# Reshaping a minibinder against a dioxygenase ferredoxin subunit

The target was the 3-phenylpropionate/cinnamic acid dioxygenase ferredoxin subunit of Advenella kashmirensis, or possibly one domain of it.

Target sequence: MLFACIVLPIHAAPLHIQNDVSACAAIQARAVSTQADLVLADIAIDSHKPVGDCGCLSALIQYHSEVSVGGSPQVLQSGLLAVKHSEEKRLVLATEPGLIADSPVSLRFSCAPPL

Starting minibinder, 94 residues: SIKELERQYEKYKNSGDKETAELFKFAIKQIRVQGKKISDKEAKLIIFLIILGKKAGMSEREAKQYIVQLIQPDSDDKEAYLAVAQSLLRKLRQ

The site lay mostly on strands, where target L38, L60, Y63, L80 and V92 offered a largely hydrophobic surface, accompanied by the charges of target K89 and E96. The binder met it with helices 2, 4 and 5 and the loop between the last two. Binding was never measured, and every structure and outcome here is a computed prediction.

Each mutant was compared with its parent, the best design up to that point. Residues belong to the binder unless marked as the target's.

## Helices 4 and 5 and their connecting loop

A83L enlarged a helix 5 alanine that rested against target L115. With this substitution the complex was predicted to be more stable, and the mutant became the parent. Leucine reached target L80 as well as L115, probably burying hydrophobic surface that a methyl group could not cover.

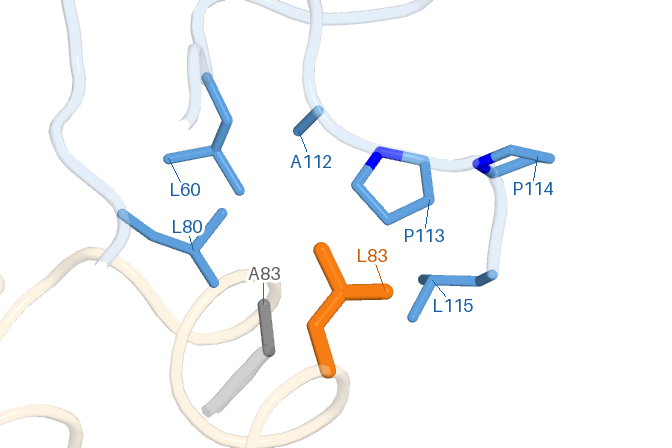
A83L beside target L60, L80 and L115, with the old side chain gray, the new one orange and target residues blue. In every panel, a dashed line is a polar contact in that particular model; a bond that most other predictions lack is treated as absent in the text.

R61S shortened a helix 4 arginine that formed a salt bridge with target E96 and leaned on target L99. In the model, it rendered the binder far less sticky. The pose shifted, S61 made a backbone hydrogen bond to target Q77, and Q65 lost its bonds to target L76 and Q77. Arginine's reach and charge had likely helped position the helix.

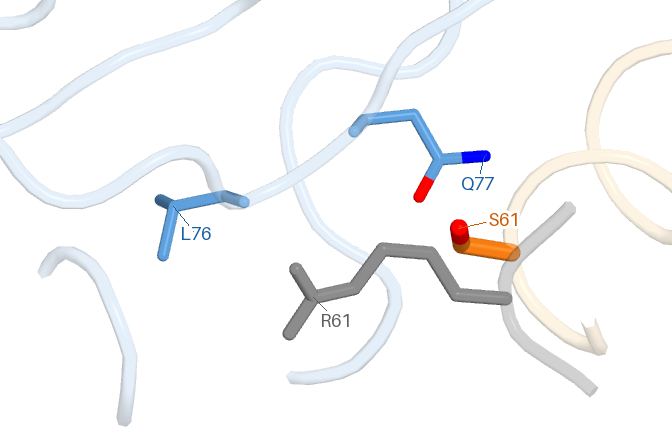
R61S near target L76 and Q77, with the old binder laid onto the new pose.

P73N/D74H altered the loop, where P73 grazed target L80 and D74 paired with target K89. The target was predicted to find this mutant a much looser partner. N73 hydrogen-bonded to the backbone of target L80, but H74 made no lasting contact and R61 lost its salt bridge. The lost charge pairs offered a plausible reason, though the substitutions were not separated here.

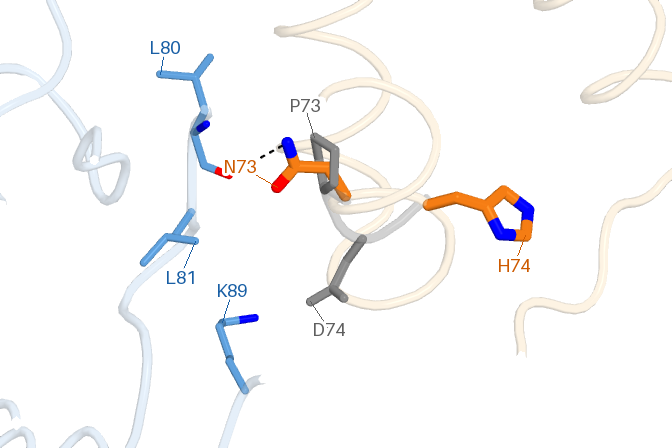
P73N/D74H with target L80, L81 and K89.

## Around target L80 and L115

L83K put a charge in place of the leucine lying against target L80 and L115. Following it, the target was expected to be bound worse than by the parent. Lysine kept those contacts and added a hydrogen bond to the backbone of target P113, which perhaps did not repay the cost of drawing a charge partly out of water.

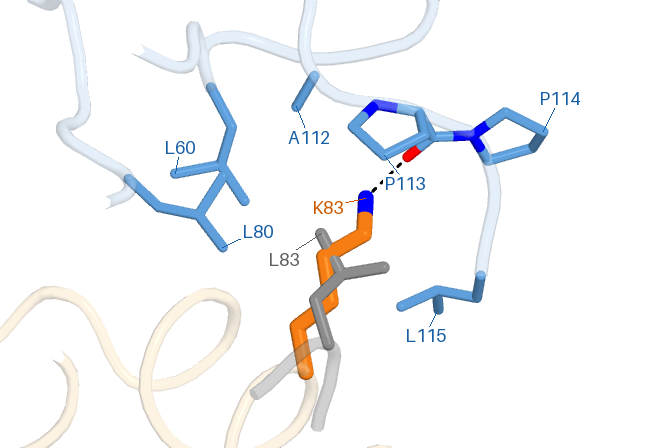
L83K among target L80, P113 and L115.

E79F/L82E replaced a glutamate resting on target L60 and L115 and a leucine that only brushed target L115. The pair yielded a looser predicted binder. F79 kept the same neighbours, E82 found no steady partner, and A80 lost contact with target L60. The aromatic ring apparently added too little to offset these losses.

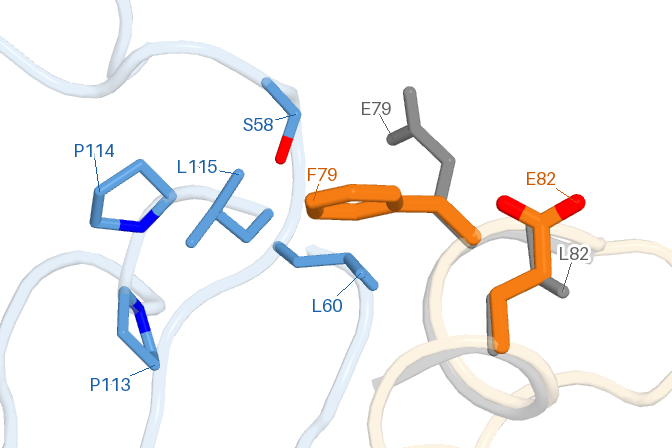
E79F/L82E with target S58, L60 and L115.

P73V exchanged the loop proline, which skimmed target L80, for valine. The computed complex was more stable, so P73V joined A83L in the parent. V73 itself held no steady contact, but Q72 now nestled against target V92 and E79 hydrogen-bonded to target S58, while D77 lost a salt bridge to target K84. Removing proline's backbone constraint may have let nearby residues settle better.

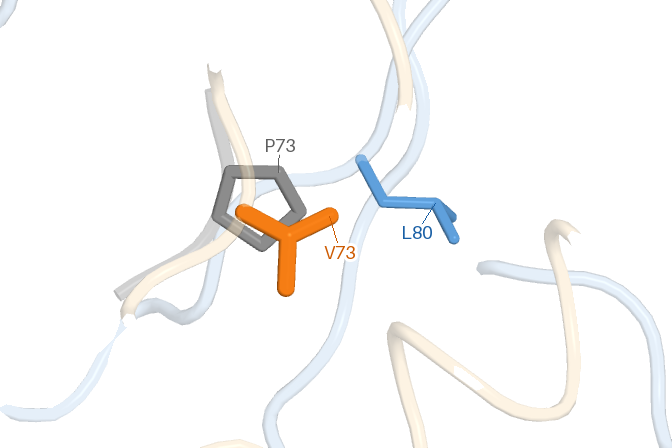
P73V near target L80.

L83F/V84M enlarged the leucine touching target L80, P113 and L115 and a valine at the fringe of target L80. It left the modelled binder less sticky. F83 additionally reached target L60 and A112, and M84 settled on target L80, yet F26 lost target L38 and R61 lost target E96 and L99. Extra bulk here may have disturbed the fit elsewhere.

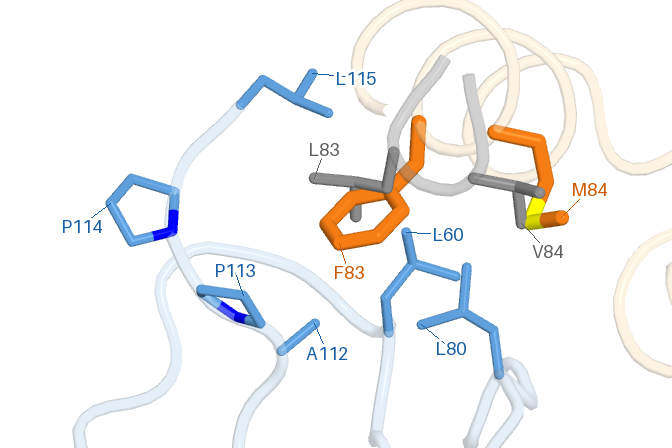
L83F/V84M with target L60, L80, A112 and L115.

L82E came next on its own, in a parent whose L82 lay against target L115. By prediction, the target found it a far looser partner. E82 again had no stable contact, and F26 came away from target L38 and T95. A carboxylate was probably a poor replacement for leucine's hydrophobic contact, which suggested that L82E had also burdened E79F/L82E.

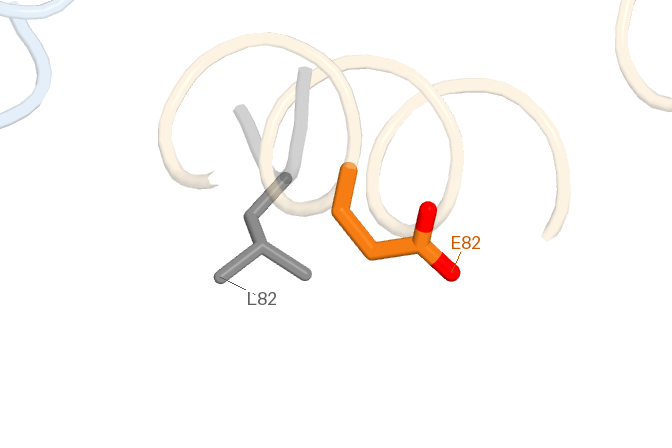
L82E with the old binder laid onto the new pose and no target residue close enough to draw.

## Helix 4 and the residues beyond it

Q65S/Q72N shortened two glutamines. Q65 had hydrogen-bonded to target L76 and Q77, and Q72 to target Y63 and the backbone of target V92. Afterward, the target was predicted to be bound worse than by the parent. S65 still bonded to target Q77, but N72 scarcely reached target Y63. Asparagine retained the amide but was likely too short to place it.

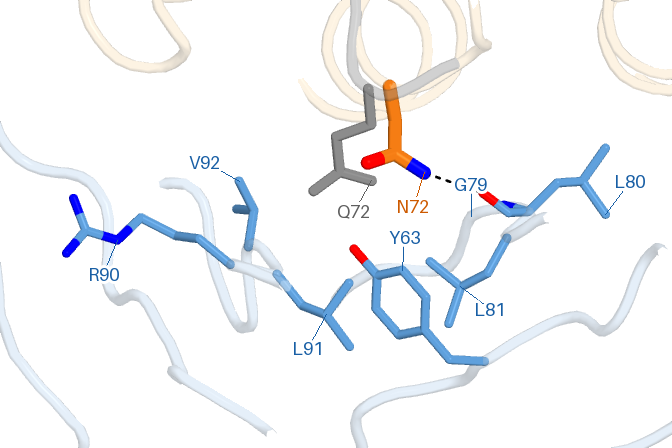
Q72N with target Y63, L91 and V92.

K64N/V68L changed a lysine resting on target T95 and a valine set against target Q77 and V92. It yielded a far poorer predicted binder. The model could not place this mutant reliably, so there were no contacts to explain the result. Crowding by leucine and loss of the lysine contact both remained possible.

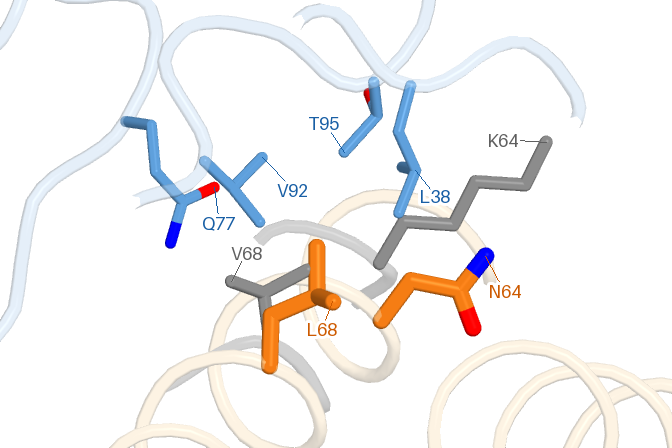
K64N/V68L with target L38, Q77, V92 and T95.

D77N neutralized a loop aspartate in glancing contact with target L60 and A82. The complex was computed to be about as stable as before, and the parent was kept. Asparagine touched the same residues just as lightly, suggesting that the charge contributed little in this parent.

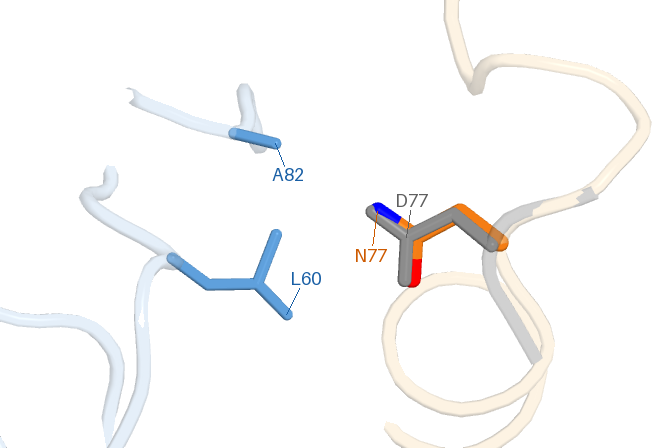
D77N near target L60 and A82.

V68A/D77S trimmed that same aspartate together with the valine against target Q77 and V92. It made the modelled binder stickier, and both substitutions were carried forward. A68 retained only target V92, S77 grazed target L60, and on helix 2, Q34 gained a hydrogen bond to the backbone of target R90. A smaller residue at 68 may have let the helices seat better, although neither substitution was tested alone.

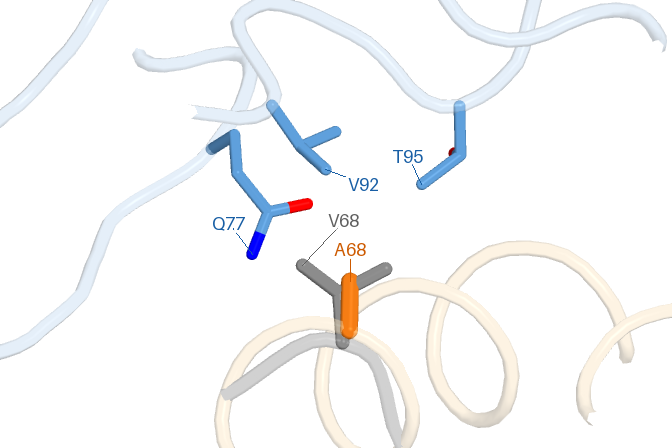
V68A with target Q77, V92 and T95.

## From helix 5 back to helix 2

L83F, now without V84M, replaced the leucine against target L80, P113 and L115. The target was predicted to find it an essentially unchanged partner, so leucine stayed. Phenylalanine covered the same residues, suggesting that either large hydrophobic side chain could serve. The earlier setback may therefore have involved V84M or the different parent.

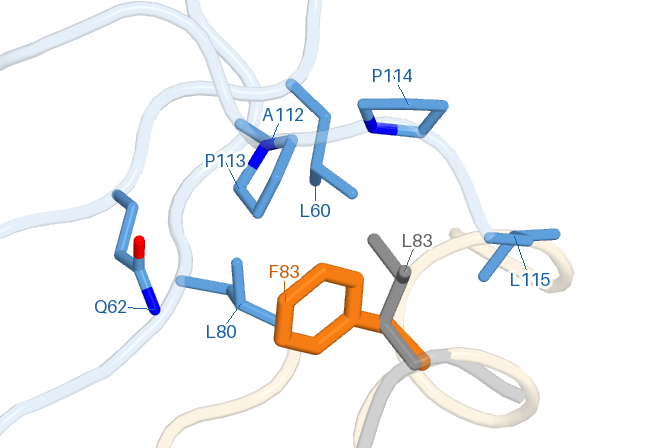
L83F beside target L80, P113 and L115.

Q72S cut back the glutamine that hydrogen-bonded to target Y63 and the backbone of target V92. Following this substitution, the target was expected to be bound far worse. Serine lost those bonds and only brushed target Y63, G79, L80 and L81. As with asparagine, the likely problem was reach: glutamine could span the gap between the target's strands.

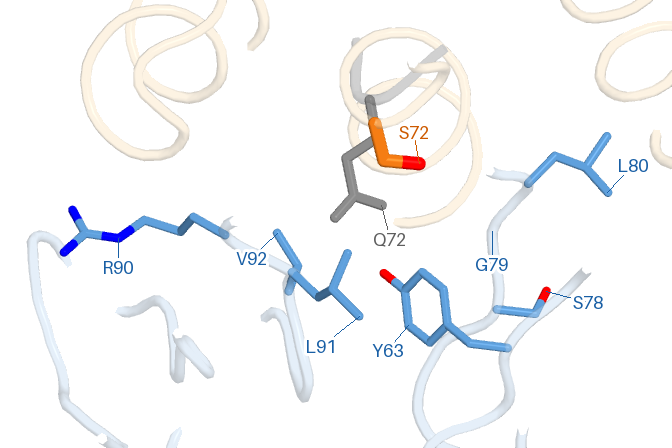
Q72S with target Y63, G79, L80 and V92.

D74N removed the charge from the aspartate that paired with target K89 and hydrogen-bonded to the backbone of target A82. It yielded a much looser predicted binder. N74 held no steady contact despite its nearly identical size, which pointed to the negative charge as the important feature. The swap tolerated at 77 was thus costly where the aspartate had a charged partner.

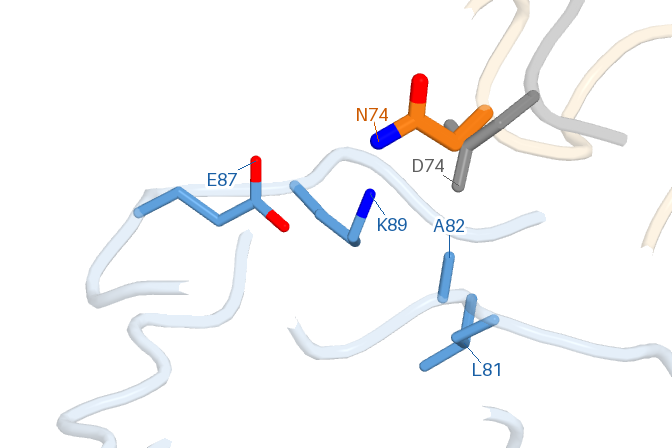
D74N near target A82, E87 and K89.

K29N/Q65K changed a helix 2 lysine lying on target A36 and the glutamine bonded to target L76 and Q77. Adding the pair was predicted to make binding tighter, and it was kept. N29 still touched target A36, while K65 kept the backbone hydrogen bond to target Q77 but lost the bond to target L76. Elsewhere, Q30 reached target V92 and D76 formed a salt bridge with target K84. The local contacts did not explain the gain, and neither substitution could be credited alone.

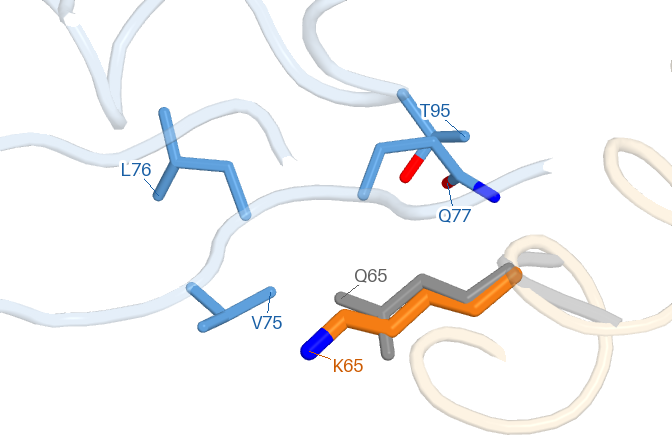
Q65K with target V75, L76, Q77 and T95.

## The whole interface

The best design carried K29N/Q65K/V68A/P73V/D77S/A83L. It was predicted to bind far better than the starting design, and its interface was modelled with confidence.

Final sequence: SIKELERQYEKYKNSGDKETAELFKFAINQIRVQGKKISDKEAKLIIFLIILGKKAGMSEREAKKYIAQLIQVDSDSKEAYLLVAQSLLRKLRQ

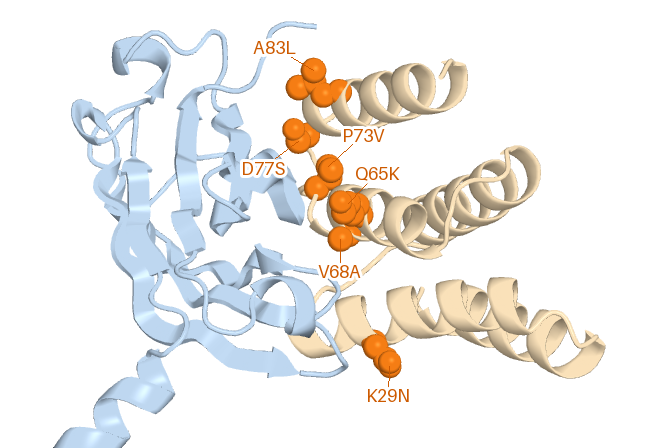
The final complex, with the target pale blue, the binder pale orange and side chains that differ from the start as orange spheres.

The predictions favored a binder with well-placed polar anchors: arginine at 61 for target E96, a full-length glutamine at 72 for target Y63 and V92, and a negatively charged aspartate at 74 for target K89. They also favored hydrophobic cover for target L80 and L115, with leucine at 82 and leucine or phenylalanine at 83. On helix 2, F26, Q30 and V33 covered the region around target L38, although these positions were never varied.

Valine was preferred to proline at 73. Small residues at 68 and 77 were favored as a pair, as were asparagine at 29 and lysine at 65. The predictions argued against charge at 82 or 83, against enlarging 83 and 84 together, against K64N/V68L, and against shortening or neutralizing the polar anchors.